Scientist: The starting design is an antibody Fv against a TfoX family protein from Leptospira.

The target sequence is: MAINEKLLERVRKSLEGQTNVEEKKMFGGLCFMVNGKMCICIRNDEIMCRIDPETIESILSKKKARQMIHNGHLMKGFVYVNEEDIKTKKEIEYWIQLSLDYNQKSPPAKKKVKKTKIKIPTKKKSSMPHS

The starting design is: VH: QVQLVQSGAEVKKPGASVKVSCKAFGYTFTNHIMHWVRQAPGQGLEWVGWINPKRGRTNYAQKFQGRVTMTRDTSISTAYMELSRLRSDDTAVYYCARSNRGTMAFDIWGQGTMVTVSS VL: DIQMTQSPSSVSASVGDRVTIACRASESVVNSLNWYQQRPGKAPQLLIYAASNLASGVPSRFSGSGSGTDFTLTINSLQPEDFATYYCQQNFLSPLTFGGGTKLEIK

Predicted structure:
């Protein structure tokens, strides 16, 4: 799948104020690792931002973005923002900075970053009496 | 120890230019953004801009666009700020400050360089 | 540009007092708010980063709180060495901006 080169360059430019950024292919797109931790990814015409889960409800009440759902499970703190909602430099830098702020306090990447493997407890079937 | 040491005080006439240096000690110079902040006498702090010493990229406050140039020499771990077409209201102490890699706060400051612009 | 408004502009207090300094941003800076102390004739020094985290070596009598637009620096049990000017600073969006400062005088 071809990456959106215009969006890619906008994200690269917004990260010029960071000194430890690595780009890796992940999640069907390109992810930016800041200080060794996944921070922002580009997929299709969207950026995926890893932000503080405790701030997300307040932010989404004011900004257009959708929360990540993977295999039917809500991935708290992960949001997709469409390119159409980040047309200006200020708009994209808002999301970049939210991701950078969380990045300094987020744990190092483990299973979730590596292939988005999520342990989802299966709900028990409770249809008795026969069962 | 980690420190930033700046060049000495300067007295300039209006219309001149000044170039302030900031030498880093005790850390890897290219791993941290360098900011410049000024303070006019009796006034508060004003952000001038930053330089990323790894590739030399810069970002200036709009107020200084066209008059400020930030550079660095990585071989001697030194950042520079040059301000041209000086005016009397450019009289200030100019600080360099290192941003922390994680928090982005200014965790190390130089001692300041007084620049006086008078006719 | 995000404007930072500090209050009060100056305060006089006694050793042992609790002092509170306010900082308000013209638009949300989320948690990207830092506090600096500047003693007379000296460069600023970092006190608090990301709204509430003490910088290395800063005494526990200093604390920061707030998020979004309204922030507070608190000094519990004021000491003579706390005579200084205090600045808030947002590093959420460029240009980075500082509050006007609060001068703390010890009676």
């Amino acid at each position: 799948m071809a990456i959106n080169e215009k969006l890619l360059e906008r994200v690269r430019k917004s990260l010029e104020g960071q000194t430890n950024v690595e780009e890796k292919k992940m999640f069907g797109g390109l992810c930016f690792m800041v200080n060794g931790k996944m921070c922002i990814c580009i997929r299709n015409d969207e950026i995926m931002c890893r932000i503080d889960p405790e701030t997300i409800e307040s932010i989404l009440s004011k900004k257009k973005a959708r929360q990540m759902i993977h295999n039917g499970h809500l991935m708290k703190g992960f949001v997709y923002v469409n390119e159409e909602d980040i047309k200006t430099k200020k708009e994209i830098e808002y999301w970049i900075q939210l991701s950078l702020d969380y990045n300094q306090k987020s744990p190092p990447a483990k299973k979730k970053v590596k292939k988005t493997k999520i342990k989802i407890p299966t709900k028990k079937k409770s249809s008795m009496p026969h069962s | 120890q980690v420190q930033l040491v700046q060049s000495g005080a300067e007295v300039k006439k209006p219309g001149a230019s000044v170039k302030v240096s900031c030498k880093a000690f005790g850390y890897t110079f290219t791993n941290h953004i360098m900011h410049w902040v000024r303070q006019a006498p009796g006034q508060g702090l004003e952000w001038v801009g930053w330089i990323n010493p790894k590739r030399g990229r810069t970002n200036y406050a709009q107020k200084f666009q066209g008059r400020v140039t930030m550079t660095r020499d990585t071989s001697i771990s030194t950042a520079y700020m040059e301000l041209s077409r000086l005016r009397s209201d450019d009289t200030a102490v100019y600080y360099c400050a290192r941003s922390n890699r994680g928090t982005m706060a200014f965790d190390i400051w130089g001692q300041g360089t007084m620049v006086t612009v008078s006719s | 540009d995000i404007q930072m408004t500090q209050s009060p502009s100056s305060v006089s207090a006694s050793v042992g007092d609790r002092v509170t300094i306010a900082c308000r941003a013209s638009e949300s800076v989320v948690n990207s708010l830092n506090w600096y102390q500047q003693r007379p004739g000296k460069a600023p020094q970092l006190l608090i980063y990301a709204a509430s985290n003490l910088a290395s070596g800063v005494p526990s009598r200093f604390s920061g709180s707030g998020s979004g637009t309204d922030f507070t620096l608190t000094i519990n049990s004021l000491q003579p060495e706390d005579f200084a000017t205090y600045y808030c600073q947002q590093n959420f969006l460029s240009p980075l901006t500082f509050g006007g400062g609060t001068k703390l005088e010890i009676k």

How does it sit on the target?

Colleague: VH holds a target loop running from Glu16 to Thr19. VH Ile33 and Trp50 lie against it, VH Asn31, Asn52 and Lys54 hydrogen-bond to it, and VH Arg57 forms a salt bridge with Glu16. VL covers a helical stretch of the target, with VL Val30 and Phe92 on a patch around Tyr94 and Leu98, flanked by polar contacts to Lys90 and Asp101.

Binder residues are marked VH or VL, and numbering is sequential along each chain. The structures, like every gain, loss or lack of change, are computed rather than measured.

Scientist: What happens with VL Asn31Phe and Ser32Ile, both in CDR-L1?

Colleague: That mutant is predicted to be very harmful. VL Asn31 only grazes target Lys105, while VL Ser32 hydrogen-bonds to target Asp101. Isoleucine cannot make that bond, which may matter, but the mutant has no reliable placement from which to judge either substitution.

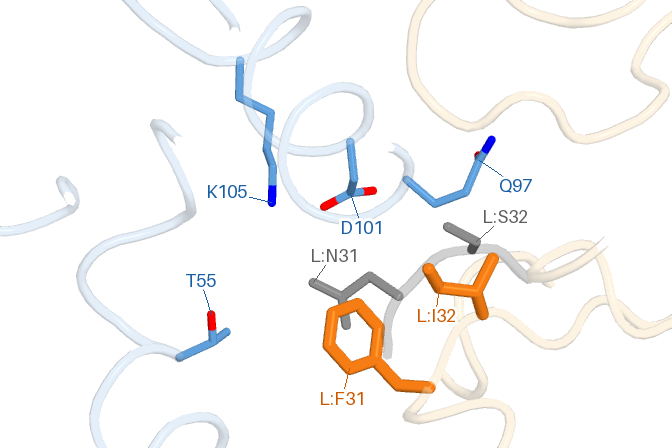
VL Asn31Phe and Ser32Ile near target Thr55, Gln97, Asp101 and Lys105, with old side chains gray, new ones orange and target residues blue. Dashes in these pictures mark polar contacts in a single prediction; only those that persist from model to model count as bonds in the text.

Scientist: And VH Trp50Lys with VL Phe92Thr?

Colleague: They are expected to hurt badly. VH Trp50, in CDR-H2, rests on target Glu16 and Gly17, and VL Phe92, in CDR-L3, nestles against target Tyr94, Gln97 and Leu98. The new contacts are uncertain, but losing both rings plausibly removes packing surface from each half of the interface.

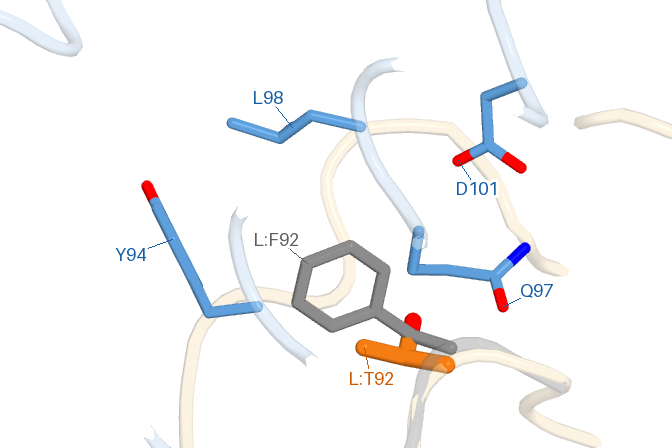
VL Phe92Thr, overlaid on the earlier pose, with target Tyr94, Gln97, Leu98 and Asp101.

Scientist: How about VL Val30Asp with VL Leu93Val?

Colleague: This pair is predicted to diminish binding sharply. VL Val30 touches target Leu98, and VL Leu93 lies along target Lys90 and Glu93. Aspartate would put a charge beside a nonpolar side chain, and valine has less reach than leucine. Both are inferences, since no dependable complex emerges.

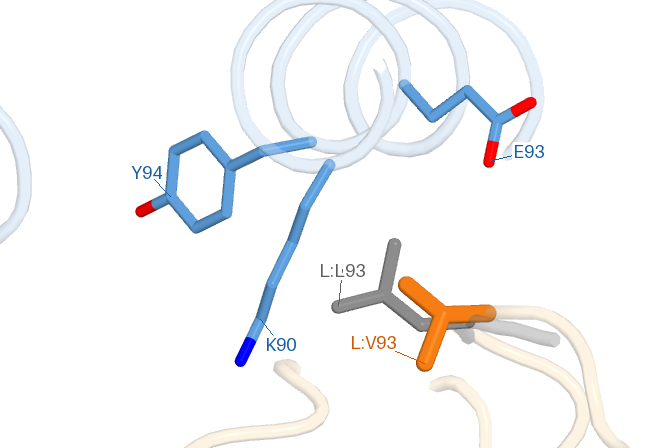
VL Leu93Val, superimposed on the earlier pose, beside target Lys90, Glu93 and Tyr94.

Scientist: What do VH His32Phe and Lys54Leu do?

Colleague: They are predicted to do considerable harm. VH His32, in CDR-H1, just brushes target Thr19, whose backbone accepts a hydrogen bond from VH Lys54. Neither new side chain can donate such a bond, though where they end up is unclear.

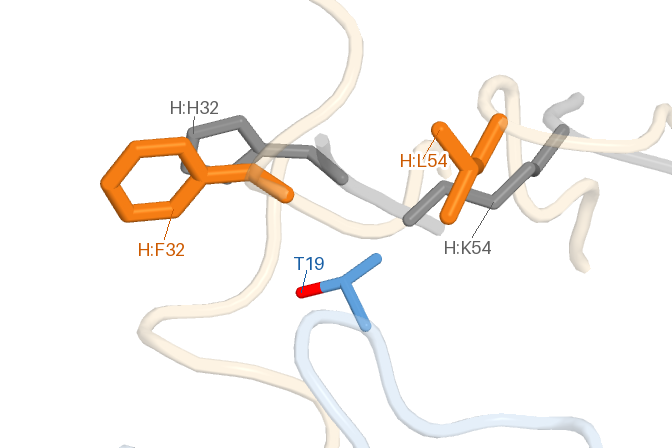
VH His32Phe and Lys54Leu around target Thr19.

Scientist: What about VH Trp50Tyr with VH Gly102Asn?

Colleague: The combination is expected to hurt greatly. VH Gly102, in CDR-H3, has only glancing contact with target Asn35 and Gln104. Tyrosine offers target Glu16 and Gly17 a smaller ring, while asparagine adds bulk and restricts the backbone. Without a trustworthy pose, either could be responsible.

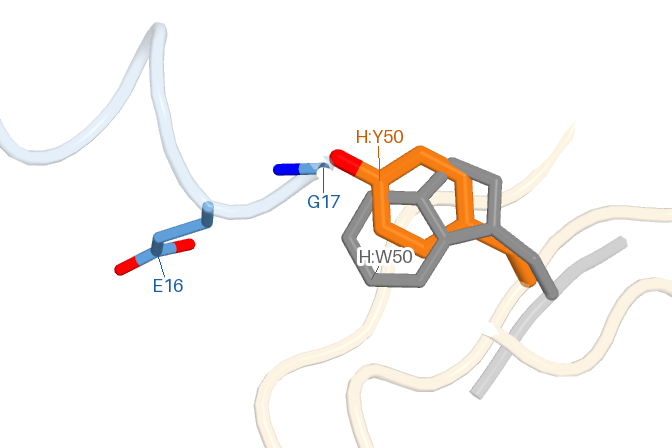
VH Trp50Tyr beside target Glu16 and Gly17.

Scientist: And VH Gly102Leu with VL Leu93Asn?

Colleague: Predicted binding is much diminished. Leucine might crowd the spot where glycine skims target Asn35 and Gln104, and asparagine offers less nonpolar surface to target Lys90 and Glu93. The mutant cannot be placed well enough to check either idea.

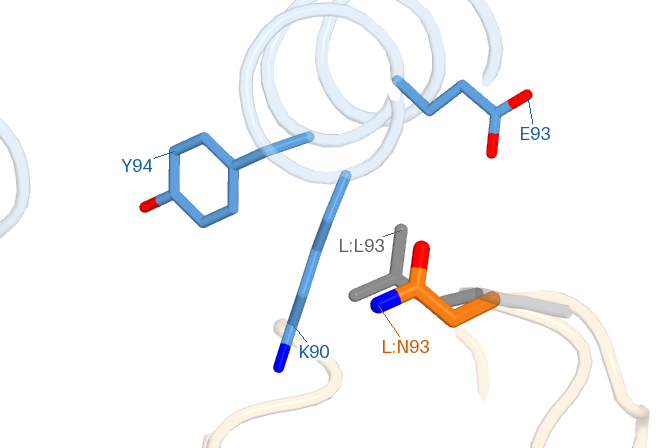
VL Leu93Asn, laid over the earlier pose, with target Lys90, Glu93 and Tyr94.

Scientist: How does VH Asn52Gln fare alongside VL Ser32His?

Colleague: The mutant is predicted to be strongly harmful. VH Asn52 hydrogen-bonds to the target backbone at Glu16 and Gln18, and VL Ser32 to target Asp101. Both replacements are polar but larger, and hydrogen bonds depend on distance and angle. A poorer fit is plausible, although the new arrangement is unresolved.

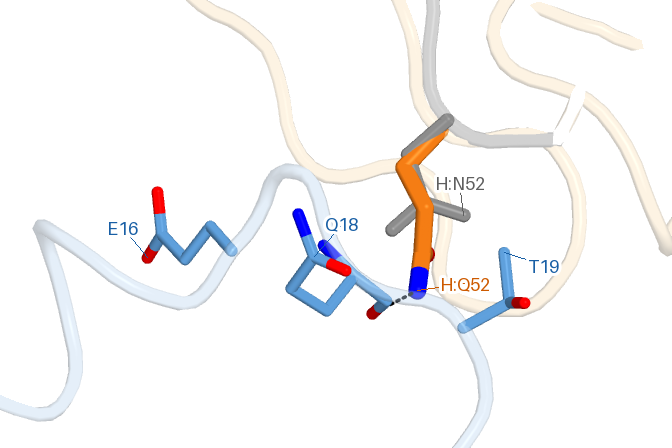
VH Asn52Gln next to target Glu16, Gln18 and Thr19.

Scientist: What comes of VH Trp50Gln with VL Glu27Leu?

Colleague: They are expected to hurt severely, so the starting design remains the running best. The mutant gives up the ring over target Glu16 and Gly17, and the charge that pairs VL Glu27 with target Lys90. It settles into no convincing position, and the two costs cannot be separated.

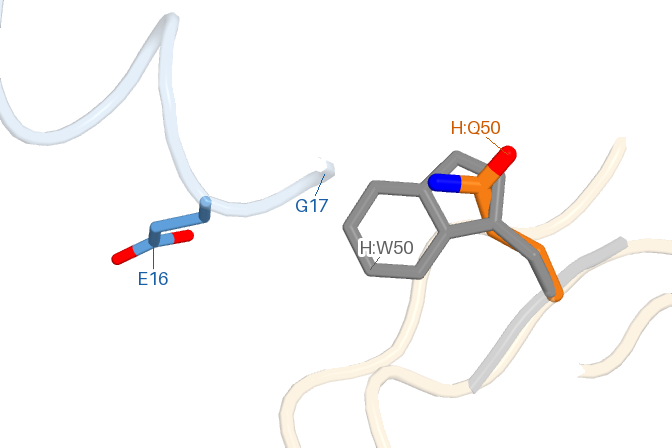
VH Trp50Gln, overlaid on the earlier pose, near target Glu16 and Gly17.

Scientist: And VH Met104Arg with VL Asn31Tyr?

Colleague: This pair is predicted to boost binding, and it becomes the running best. Where VH Met104 leans on target Gln18, arginine reaches the target helix, hydrogen-bonding to Gln97 and forming a salt bridge with Asp101. VL Tyr31 turns a faint touch on target Lys105 into packing against both Asp101 and Lys105. The backbone of VL Ser94 also gains a hydrogen bond to target Glu93.

Complementary charge and a broader ring probably suit this surface, but neither substitution can take the credit alone.

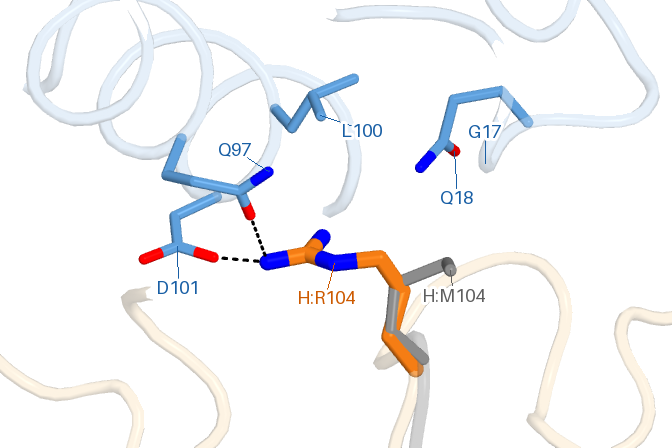
VH Met104Arg among target Gly17, Gln18, Gln97, Leu100 and Asp101.

Scientist: On that background, what does VH Arg57Lys do?

Colleague: It is predicted to be harmless, with no clear gain, and is not carried forward. Lysine still lies against target Glu16 but loses arginine's salt bridge. That suggests the bridge contributes little here, as is common for exposed charge pairs.

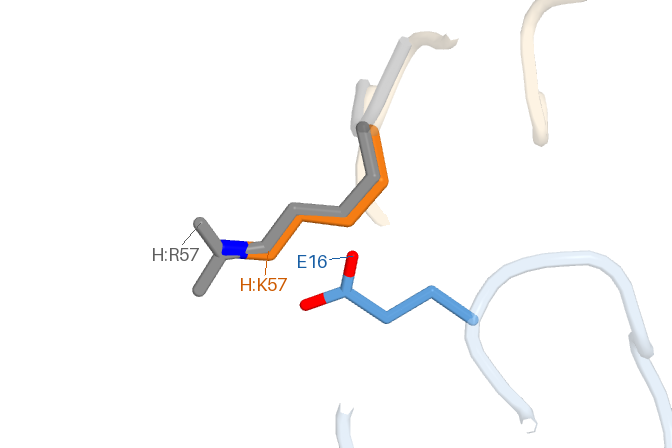
VH Arg57Lys beside target Glu16.

Scientist: What about VH Arg101Asn and Gly102Asn, neighbors in CDR-H3?

Colleague: Together they are expected to help, and both join the running best. Beforehand, VH Arg101 only skirts target Thr19, Asn20 and Asn35, and VH Gly102 hardly meets target Gln104. Now VH Asn101 hydrogen-bonds through its backbone to target Asn35, while VH Asn102 rests on target Gln104 and bonds to its backbone.

Nearby, VH Arg104 trades its bond to target Gln97 for packing and a hydrogen bond at target Leu100, and VH Thr103 loses its bond to target Gln104. Short amides seem to fit this polar region. VH Gly102Asn also appears in the harmful mutant with VH Trp50Tyr, so that loss probably reflects its partner or the background.

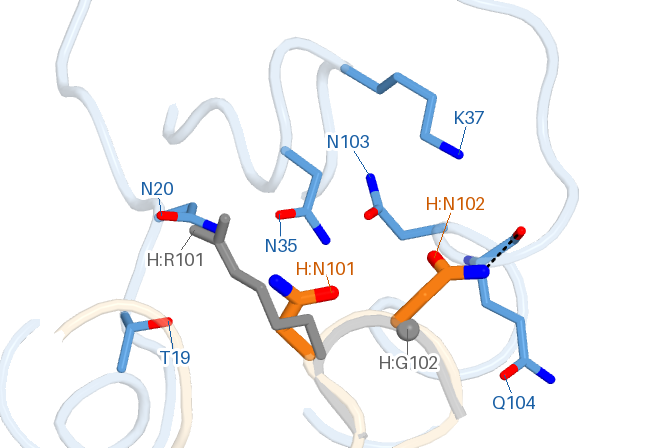
VH Arg101Asn and Gly102Asn with target Thr19, Asn20, Asn35, Lys37, Asn103 and Gln104.

Scientist: How does VL Asn91Gly, in CDR-L3, turn out?

Colleague: It is predicted to be helpful and is kept in the running best. Old and new residues alike scarcely reach target Gln97, so direct contact does not explain the gain.

Elsewhere, VH Lys54 gains packing on target Thr19, VH Asn100 bonds to target Gln104, and the VH Asn101 backbone switches from target Asn35 to Gln18. VH Ile33 loses its packing on target Thr19, and VH Asn102 its bond to the target Gln104 backbone. Removing the side chain may let the neighboring loops resettle.

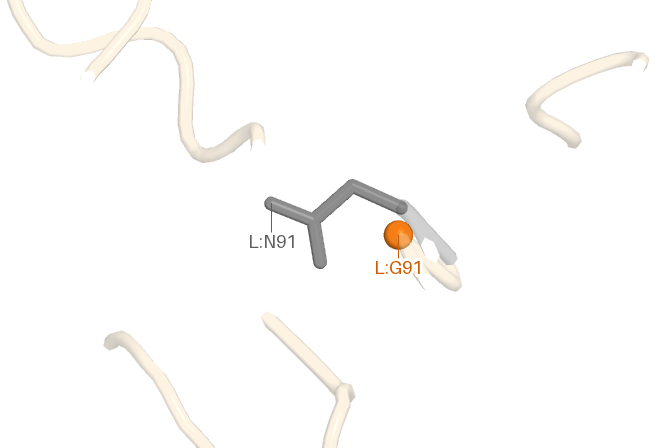
VL Asn91Gly, with no target residue near enough to be drawn.

Scientist: And VH Asn52Asp with VH Thr103Ile?

Colleague: That mutant is predicted to diminish binding and is set aside. VH Asp52 loses the backbone bonds to target Glu16 and Gln18, probably because aspartate lacks asparagine's hydrogen-bond donor. VH Trp50 also slips off target Glu16, and VH Lys54 off target Thr19.

VH Ile103 presses on target Asp101 and Gln104, which threonine only brushes, and other contacts form at target Glu93 and Tyr94. These gains on the helix apparently do not repay the losses on the loop.

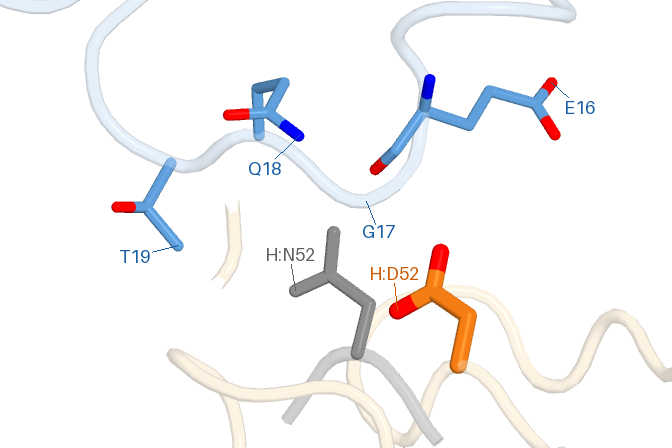
VH Asn52Asp facing target Glu16, Gly17, Gln18 and Thr19.

Scientist: What happens with VH Trp50His and Lys54Leu?

Colleague: They are expected to hurt, so the running best stands. Neither new residue keeps a stable contact, whereas the originals cover target Glu16, Gly17 and Thr19. VH Asn31, Asn52 and Asn101 lose hydrogen bonds to that loop, and VH Arg57 approaches target Lys13, another positive charge. VH Asn31 gains packing on target Thr19 and VH Arg104 a salt bridge to target Glu93, seemingly too little to compensate.

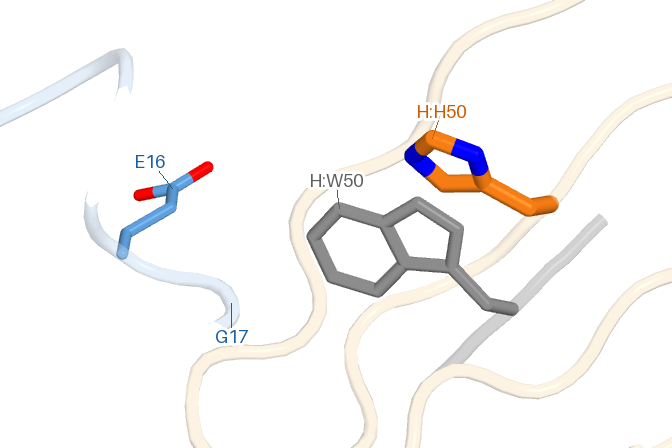
VH Trp50His near target Glu16 and Gly17.

Scientist: How about VH Ile33Tyr, in CDR-H1?

Colleague: On its own, it is predicted to be very harmful. Tyrosine sits on target Gly17 as isoleucine does, but VH Trp50 loses its packing on target Glu16 and Gly17. VH Asn31 exchanges its hydrogen bond to target Thr19 for packing, and VH Asn101 picks up contacts with target Gly17. The likely reading is that the bulkier ring pushes the loop away from the tryptophan.

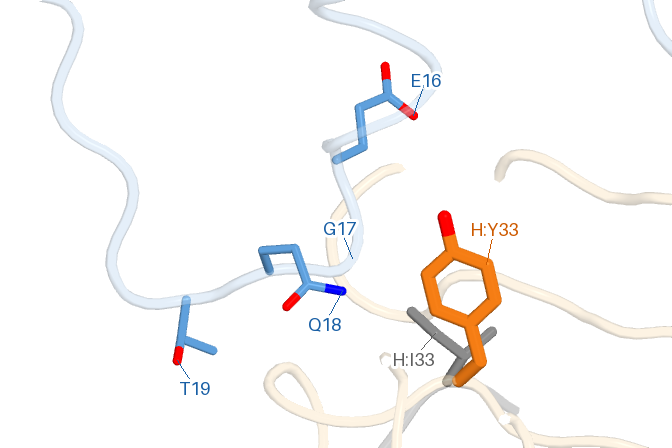
VH Ile33Tyr with target Glu16, Gly17, Gln18 and Thr19.

Scientist: And VL Phe92His?

Colleague: This substitution is predicted to diminish binding greatly. Phenylalanine fits against target Tyr94, Gln97 and Leu98, while the histidine mutant has no credible docked position. Histidine is smaller and more polar, so the patch seems to need a hydrophobic ring, which also fits the mutant containing VL Phe92Thr.

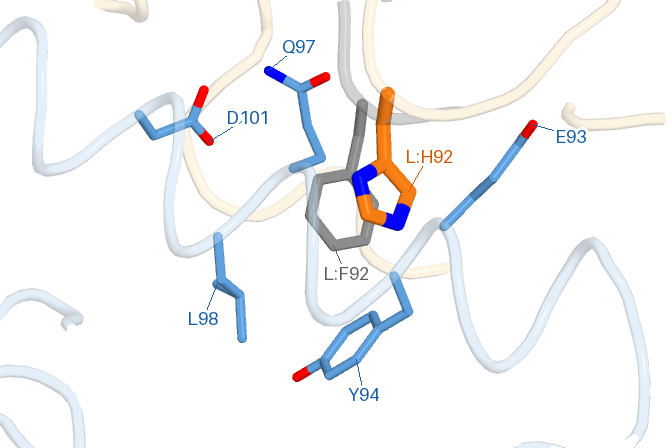
VL Phe92His beside target Glu93, Tyr94, Gln97, Leu98 and Asp101.

Scientist: Which design is best overall?

Colleague: The one carrying VH Arg101Asn, Gly102Asn and Met104Arg with VL Asn31Tyr and Asn91Gly. Together they are predicted to boost binding greatly over the start, and the interface is modelled with confidence.

Its sequence is: VH: QVQLVQSGAEVKKPGASVKVSCKAFGYTFTNHIMHWVRQAPGQGLEWVGWINPKRGRTNYAQKFQGRVTMTRDTSISTAYMELSRLRSDDTAVYYCARSNNNTRAFDIWGQGTMVTVSS VL: DIQMTQSPSSVSASVGDRVTIACRASESVVYSLNWYQQRPGKAPQLLIYAASNLASGVPSRFSGSGSGTDFTLTINSLQPEDFATYYCQQGFLSPLTFGGGTKLEIK

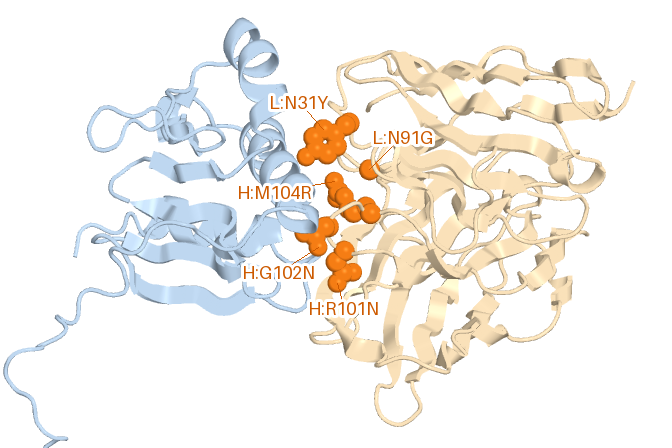
The whole final complex, with the target pale blue, the binder pale orange and side chains that differ from the start as orange spheres.

Scientist: So what does this target want from a binder?

Colleague: At the target's Glu16 to Thr19 loop, the predictions favor a broad ring at VH Trp50, a compact neighbor at VH Ile33, and hydrogen-bond donors at VH Asn52 and Lys54. Of these, only VH Ile33 is changed alone, so the others are less certain. VH position 57 accepts arginine or lysine.

On the helix, they favor hydrophobic VL Phe92 most clearly, supported by nonpolar VL Val30 and Leu93, acidic VL Glu27 and small, polar VL Ser32. VL Tyr31 adds a ring that ends up against target Asp52, Thr55 and Asp101.

Between these regions they favor a polar CDR-H3, with glycine at VL position 91. In the final design, VH Asn102 hydrogen-bonds to target Asn35, Gln97, Leu100 and Asn103, VH Asn101 to target Gln18 and Thr19, and VH Arg104 to target Gln97. The predictions argue against a bulky ring at VH position 33, a polar residue at VL position 92, and trading the hold on the loop for extra contacts on the helix.